# Review of a minibinder against a MarR family regulator

The binder covers one face of the target's N-terminal helix, where a hydrophobic patch lies among polar and basic side chains, and reaches across to a loop and helix farther along the chain. The target is a MarR family winged helix-turn-helix transcriptional regulator from Gaiella sp., and the binder is a helical protein of 81 residues. All structures and binding outcomes here come from computation, and none has been measured.

Target sequence: MTDQASAQSVFGRLLHAHGTLMRAVEARLRAEHGLSANDFETLLHLSRDAQGEMRRIDLAARLRLTPSGVTRLLDGLEEAGLTGRRNCPADARVTYSVLTSSGREMLQKASCTHAAVCEELIGSHLSPAELDDLLGLLARLPGGDEFDAGCCHGGADTTT

Starting binder sequence: SLTMYYFQEIVYALVKMFAKVDNLTDEFYEIMLEELQYMIDDLEEDLEENPDDEEDRQFLEDVKEFYEKVEERYEAHLAAQ

Backbone model:
């Protein structure tokens, strides 16, 4: 029976494709903008906040970095002028990272680069119909339905 | 370091799958070794820039240990063909 070997091949191909994409994104962002992928995602997370700010601890959780890792990341972004900081008046231990106007401009440029890499590595190889099919297949895998809110869930994780 | 928790999630998933699956394909072994090698290279580069990062150093050792286990099992797999 080859079903188990086919699932292994799918898992391996997903792992390899993910690694290839992440390395390409990292390389292109560094070459064109001097940004790491984590730099880009930080700017992106900040931009999604209405005031362009997040607590450093919340960024660490979103980026899945250690506290020391996120500190080094944010210090670098601040040195580059892409973020600033704001201390909570009520608690000096709470520090916010704040997106600057230069950070918003950089995010716009980096988003174009990111989109170009996605087009080169994925979009140029698959038709629109094939992209839709792939998205549908990925949504059926564990965790894939998180992006479709109210779509299919594994029965055990429902609130009911 | 900046990438350590990200790599940990990938490595943890690979360790769990590696322990549960008996009939790994040649392709899967080769992909695992390739991706683990990229992680090792990245962690070594990070440690050259931040040599006092004990968390990265310990994780690098763990990834190298797992890499050796995968490599050893793959060699045995190939010999048994």
């Amino acid at each position: 029976m080859t079903d188990q070997a086919s699932a292994q091949s799918v898992f391996g191909r997903l792992l390899h494709a993910h690694g290839t994409l992440m390395r390409a994104v990292e390389a292109r962002l560094r070459a064109e903008h001097g940004l790491s992928a984590n730099d880009f995602e930080t700017l992106l997370h900040l931009s999604r906040d209405a005031q362009g700010e997040m607590r450093r601890i919340d960024l660490a959780a979103r980026l899945r970095l250690t506290p020391s890792g996120v500190t080094r990341l944010l210090d670098g972004l601040e040195e580059a002028g892409l973020t600033g900081r704001r201390n909570c008046p009520a608690d000096a231990r709470v520090t916010y990272s704040v997106l600057t106007s230069s950070g918003r401009e950089m995010l716009q440029k980096a988003s174009c680069t990111h989109a170009a890499v996605c087009e080169e590595l994925i979009g140029s190889h698959l038709s629109p119909a094939e992209l839709d099919d792939l998205l549908g297949l990925l949504a059926r895998l564990p965790g894939g339905d998180e992006f479709d809110a109210g779509c299919c869930h594994g029965g055990a994780d429902t609130t009911t | 370091s900046l990438t350590m928790y990200y790599f940990q999630e990938i490595v943890y998933a690979l360790v769990k799958m590696f322990a549960k699956v008996d009939n790994l394909t040649d392709e899967f072994y080769e992909i695992m070794l390739e991706e683990l090698q990229y992680m090792i290279d990245d962690l070594e580069e990070d440690l050259e820039e931040n040599p006092d990062d004990e968390e990265d150093r310990q994780f690098l050792e763990d990834v190298k240990e797992f890499y050796e286990k995968v490599e050893e099992r793959y060699e045995a797999h190939l010999a048994a063909q």

Each round mutates the parent sequence, meaning the best design so far, and is judged against it. Mutations are always in the binder.

## Round 1: L2->E, Y5->L, V21->N, Y38->D

Binder Y5, in helix 1, lies against target R64, L65 and T66, while Y38, in helix 2, rests on target R23. In the binder's loops, L2 grazes target N38 and V21 grazes target Q4 and Q8. The predicted effect of these mutations on binding is strongly unfavorable.

The variant has no reliable bound pose. Losing two packed aromatic rings is a plausible cause, though the four changes cannot be separated.

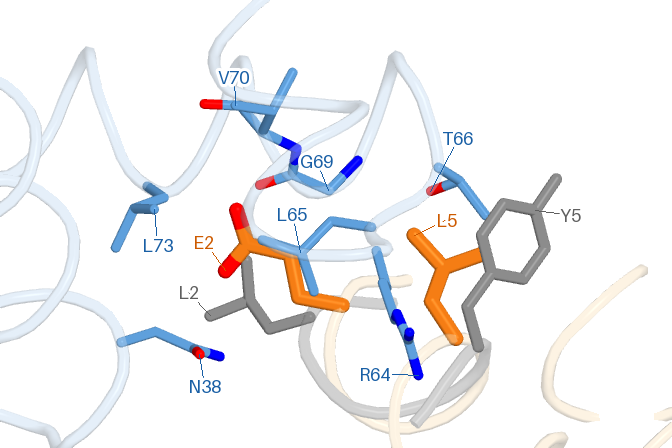
L2->E and Y5->L, overlaid on the parent's pose near target N38, R64, L65 and T66, with old side chains gray, new ones orange and target residues blue. Dashes in these pictures mark polar contacts in a single prediction; the discussion ignores those that don't recur across predictions.

## Round 2: D22->E, I31->F, E35->M, Y38->M

Along binder helix 2, I31 covers target G12, E35 touches target L15 and forms a salt bridge with target R23, and Y38 leans on that same arginine. Loop residue D22 has no persistent partner. Modeling suggests that the mutated binder loses much of its affinity.

No dependable complex emerges. Phenylalanine may be too bulky so close to the target helix, and methionine cannot replace the salt bridge, but neither change is tested alone.

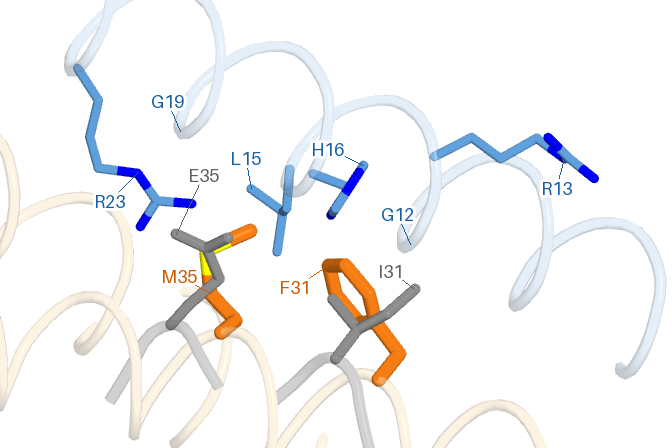
I31->F and E35->M beside target G12, L15, H16 and R23.

## Round 3: F28->L

Binder F28, in helix 2, sits against target F11 and G12. For the F28->L variant, predicted affinity improves, and it becomes the parent sequence.

The leucine contacts target Q8 and F11. Nearby, binder T25 gains packing against target A5, and binder E27 gains a hydrogen bond to target S9. A smaller side chain that remains hydrophobic probably lets this end of the binder settle better against the target helix.

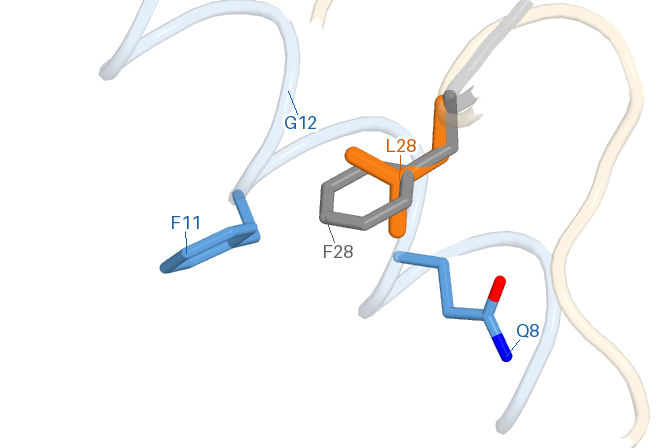
F28->L with target Q8, F11 and G12.

## Round 4: I31->M, E35->L

Binder I31 now touches target G12, L15 and H16. One helical turn away, E35 contacts target L15, hydrogen bonds to target H16 and pairs with target R23. In the model, these mutations render the binder far less sticky toward the target.

The variant cannot be placed with confidence. Leucine offers neither of the glutamate's polar interactions, and flexible methionine may fit less snugly than isoleucine. Either could account for the loss.

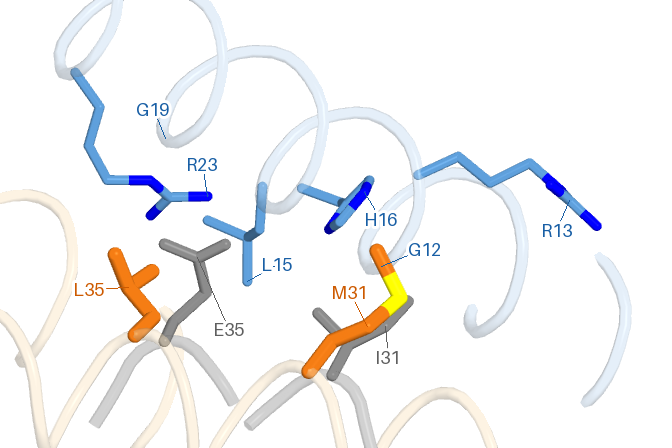
I31->M and E35->L facing target G12, L15, H16 and R23.

## Round 5: T3->S, N50->Y

Both positions lie in binder loops. T3 rests against target N38 and L65, whereas N50 makes no lasting contact. Predicted binding after the two mutations is improved, and both are carried forward.

Binder S3 only brushes the threonine's former partners, while Y50 packs against target R72. An aromatic ring offers a broad surface for an arginine to lie on, so the new contact is an appealing explanation, although a contribution from the serine cannot be excluded.

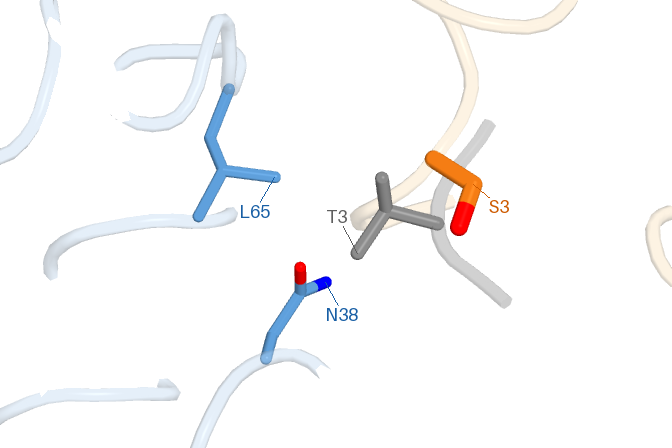
T3->S near target N38 and L65.

## Round 6: E35->R

This mutation reverses the charge of the helix 2 glutamate that engages target L15, H16 and R23. With E35->R, the binder is expected to rank far below the parent sequence.

No credible pose remains, and here a single substitution is responsible. The likely reason is that a long, positive side chain now faces target R23, replacing attraction with repulsion. Loss of the glutamate may also help explain rounds 2 and 4, where its replacements are neutral.

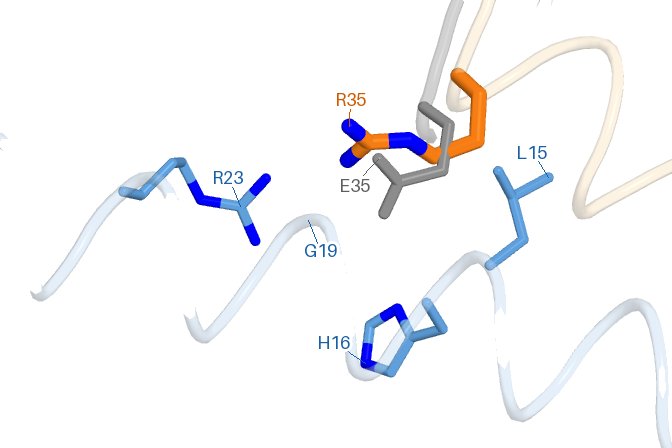
E35->R with target L15, H16, G19 and R23.

## Round 7: L14->Y, L24->E, E27->M, I31->V

Binder L14, in helix 1, lies on target F11 and L15, and loop residue L24 skims target Q8. In helix 2, E27 hydrogen bonds to target S9 and forms a salt bridge with target R13, while I31 covers target G12, L15 and H16. The computed effect on binding is highly unfavorable.

Without a trustworthy pose, the cause is open. Tyrosine could crowd the hydrophobic patch, valine could leave a gap, and methionine gives up a charge pair.

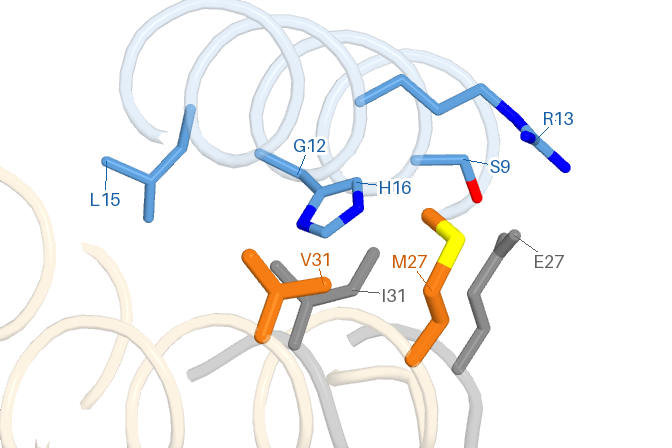
I31->V and E27->M alongside target S9, G12, R13, L15 and H16.

## Round 8: Y6->K, L14->M, M17->V, V21->S

In binder helix 1, Y6 packs against and hydrogen bonds to target H18, L14 touches target F11 and L15, and M17 also meets target F11. Loop residue V21 lightly touches target Q8. Modeling suggests that the binder gains affinity with these mutations, and all four enter the parent sequence.

Binder K6 trades the histidine contact for a salt bridge with target E41, and S21 hydrogen bonds to target Q4. Binder M14 stays on target L15, while binder V17 is joined by A13 on target F11. The gain may reflect the new polar pairs, repacking of the hydrophobic patch, or both.

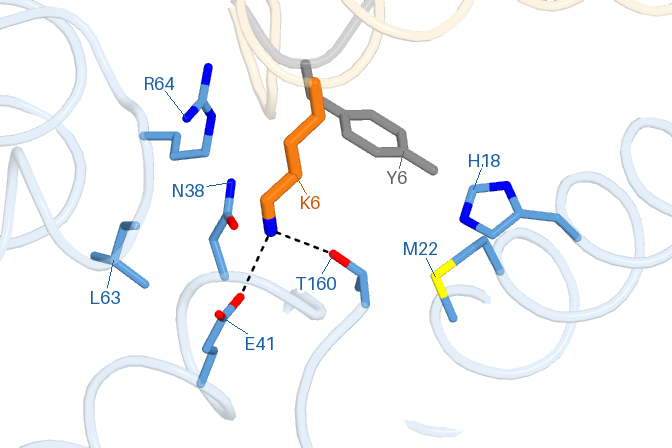
Y6->K amid target H18, M22, N38, E41, L63 and R64.

## Round 9: Y5->W, S21->T

Binder Y5 lies along the target loop at R64, L65 and T66, and binder S21 hydrogen bonds to target Q4. For this variant, predicted affinity holds about steady, so the parent sequence stays.

Tryptophan keeps the loop contacts and adds a hydrogen bond to the backbone of target R64. Threonine loses the bond to target Q4 and only grazes Q8, while binder E27 stops packing on target R13. Gains and losses may cancel, or each may matter little.

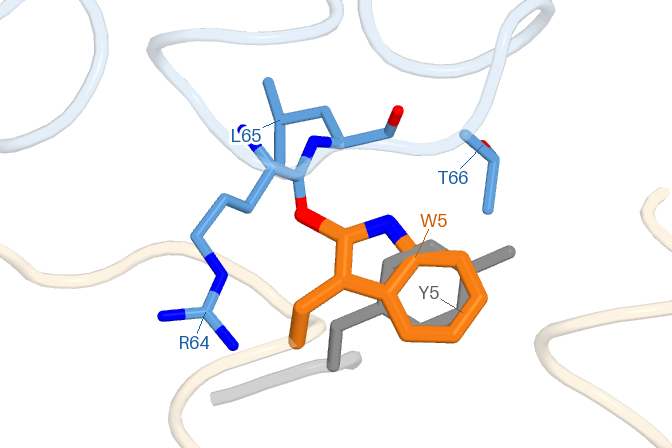
Y5->W against target R64, L65 and T66.

## Round 10: E9->Q, E27->I

Binder E9, in helix 1, forms a salt bridge with target R64, and E27, in helix 2, forms another with target R13. The mutations are predicted to render the binder less sticky toward the target.

Glutamine still touches and hydrogen bonds to target R64, but isoleucine scarcely reaches target R13. Binder T25 also loses its packing against target A5. Removing charge complementarity probably explains the decline, although the share of each salt bridge is unknown.

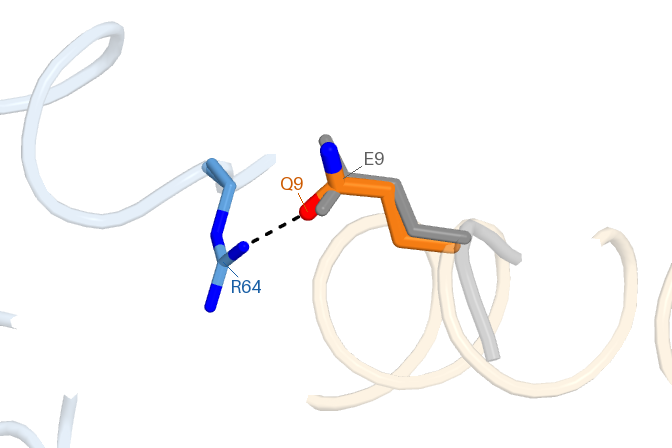
E9->Q next to target R64.

## Round 11: V17->I, L24->H, E35->Q, E55->P

Binder V17 contacts target F11, and E35 engages target L15, H16 and R23. Binder L24 brushes target Q8, and E55, in helix 3, brushes target T66. Modeled binding after these mutations is sharply reduced.

No convincing complex is found. Glutamine keeps the glutamate's shape without its charge, so loss of the pairing with target R23 is a suspect. Proline may also disrupt helix 3, so this round does not show whether glutamine alone would be tolerated.

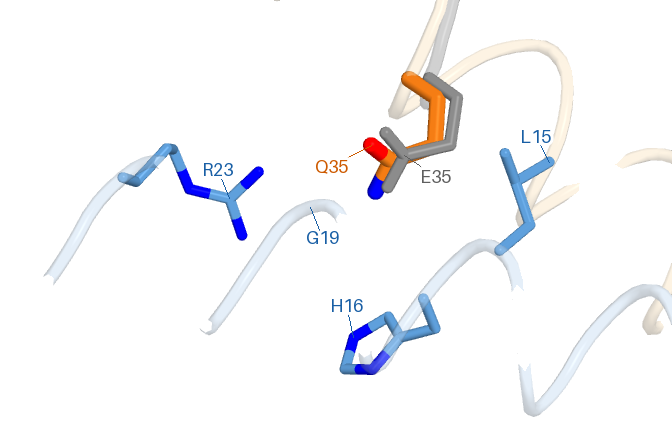
E35->Q near target L15, H16, G19 and R23.

## Round 12: A13->S, T25->L

Binder A13, in helix 1, touches target F11. Loop residue T25 rests on target A5 and makes a backbone hydrogen bond to target Q8. With both mutations, the binder is predicted to rank alongside the parent sequence, and neither is kept.

Serine maintains the contact with target F11. Leucine spreads over target A5, Q8 and S9 and preserves the backbone bond, which needs no particular side chain. Survival of the existing contacts probably explains the tolerance.

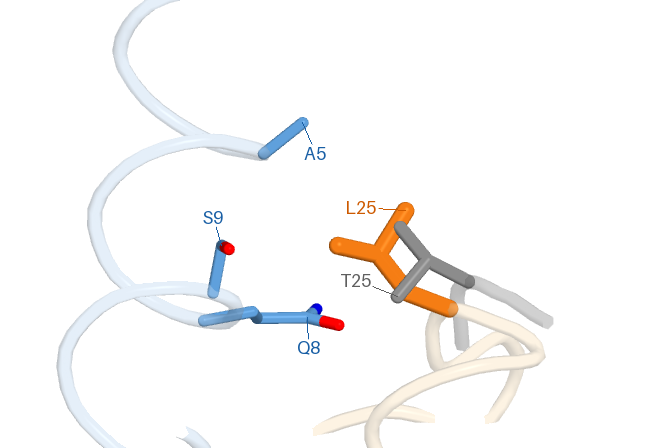
T25->L with target A5, Q8 and S9.

## Round 13: K64->R

Binder K64 lies in helix 3 and has no consistent contact with the target. The mutation has essentially no effect on predicted binding and is not retained.

The arginine finds no steady partner either, as seems reasonable for a swap that preserves charge away from the interface.

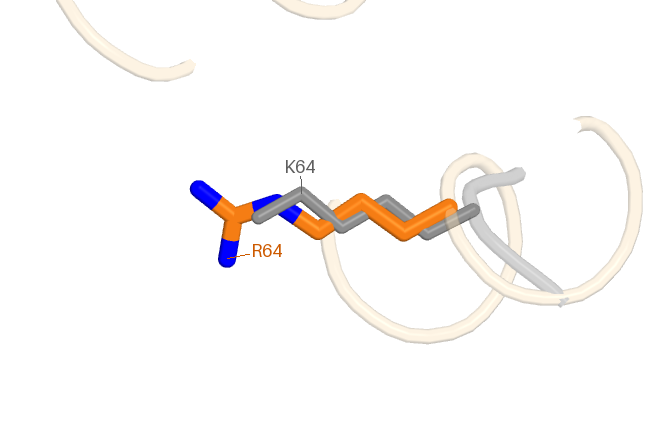
K64->R on the binder, with no target residue close enough to draw.

## Round 14: M4->L

Binder M4, at the start of helix 1, leans on target T66. Modeling suggests that the binder retains its affinity upon M4->L, and the parent sequence is unchanged.

Leucine meets the same threonine. This contact apparently accepts either medium-sized hydrophobic side chain.

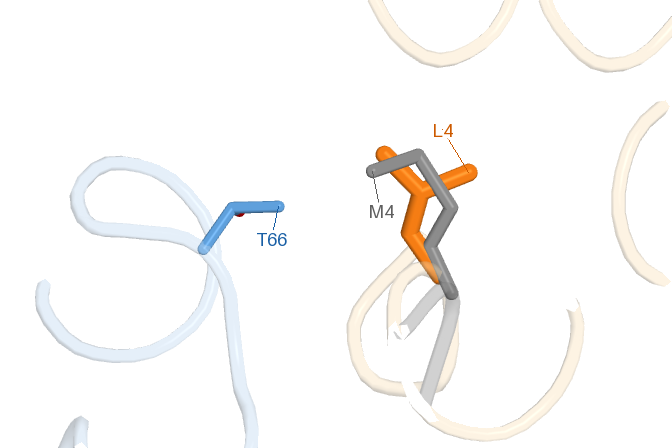
M4->L beside target T66.

## Round 15: D46->E

Binder D46, in helix 2, makes no stable target contact. For the D46->E variant, computed affinity is about level, so aspartate stays.

The longer acid just reaches target R72, and binder L2 picks up packing against target L73. No salt bridge to the arginine appears, and these additions are presumably too peripheral to matter.

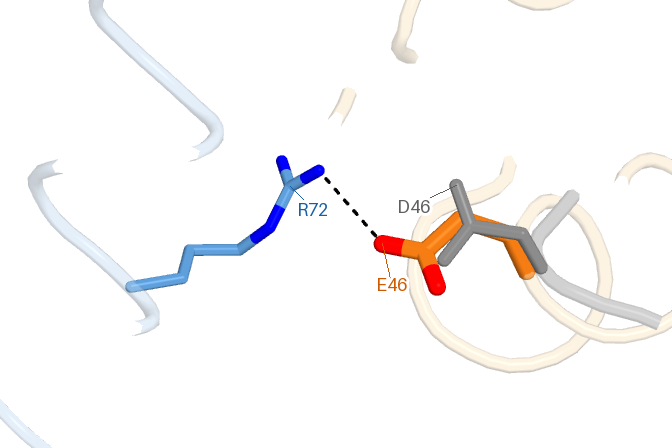
D46->E near target R72.

## Round 16: Y38->Q

Binder Y38, in helix 2, lies against target R23, the arginine that also pairs with binder E35. In the prediction, Y38->Q renders the binder less sticky toward the target.

Glutamine still packs on that arginine, so the contacts alone do not explain the decline. A broad, rigid ring may support the arginine better than a flexible amide does. That would fit rounds 1 and 2, which also remove this tyrosine among other changes.

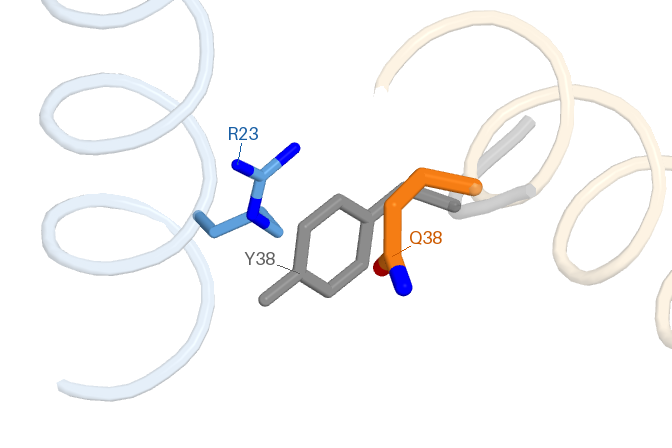
Y38->Q against target R23.

## Round 17: L2->D, L24->K, I31->L, E55->M

Three of these binder residues make only glancing contacts: L2 with target N38 and L65, L24 with target Q8, and E55 with target T66. Binder I31 sits on target G12, L15 and H16. Predicted binding after the mutations is greatly reduced.

The model yields no reliable pose. Leucine branches differently from isoleucine and may fit poorly over the glycine, but the other three mutations all alter charge and could also contribute.

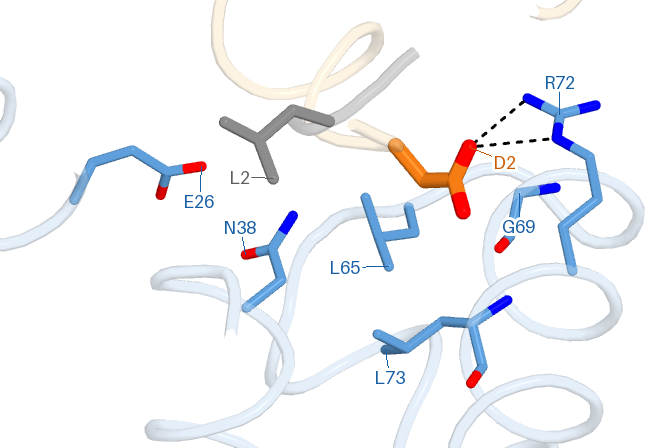
L2->D with target N38, L65, G69, R72 and L73.

## Round 18: S21->D

Binder S21, in the loop after helix 1, hydrogen bonds to target Q4. With S21->D, the binder is expected to rank about level with the parent sequence, which is retained.

Aspartate hydrogen bonds to target Q8 instead. Exchanging one glutamine partner for another appears to be an even trade.

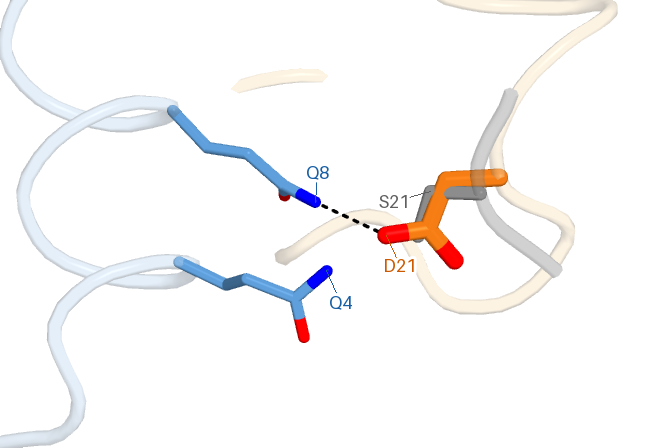
S21->D with target Q4 and Q8.

## The best design and what the target wants

The best design comes from round 8 and is predicted to bind far better than the start, with a confidently modeled interface. It carries T3->S, Y6->K, L14->M, M17->V, V21->S, F28->L and N50->Y.

Final binder sequence: SLSMYKFQEIVYAMVKVFAKSDNLTDELYEIMLEELQYMIDDLEEDLEEYPDDEEDRQFLEDVKEFYEKVEERYEAHLAAQ

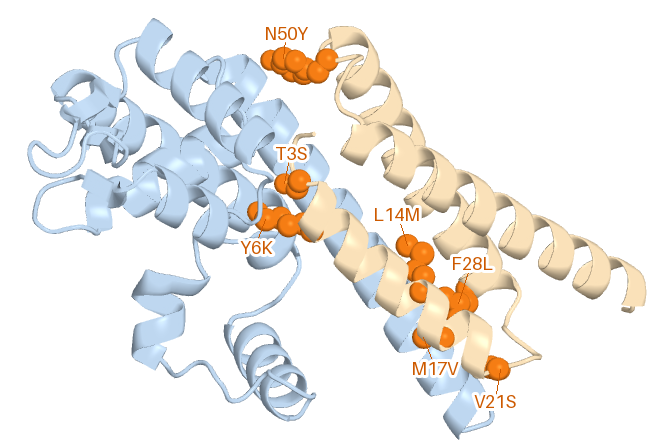
The final complex, with the target pale blue, the binder pale orange and side chains that differ from the start as orange spheres.

The predictions favor moderately sized hydrophobic side chains over target F11, G12 and L15, supplied by binder A13, M14, V17, L28 and I31. Leucine over phenylalanine at position 28 is the only improvement traced to one mutation. Isoleucine is the prudent choice at 31: variants with phenylalanine, methionine, valine or leucine there all fare far worse, though each carries other changes.

Around that patch, the predictions favor complementary charges. Binder E35, facing target H16 and R23, has the strongest support. Binder E9, E27 and D53 pair with target R64, R13 and R72 respectively, and binder K6 pairs with target E41, although none of these is tested alone. Aromatic rings also appear to suit the target's arginines, most clearly binder Y38 on target R23, with binder Y5 on target R64 and binder Y50 on target R72 following the pattern.

At the edge, binder N23 and T25 hold target Q8 through backbone hydrogen bonds. Binder positions 4, 13, 21, 25, 46 and 64 accept some substitutions with little predicted change, and extra contacts there need not bring a gain. The predictions argue against reversing or removing the charge of binder E35, neutralizing E9 and E27 together, giving up the ring of Y38, or replacing I31 without testing that change alone.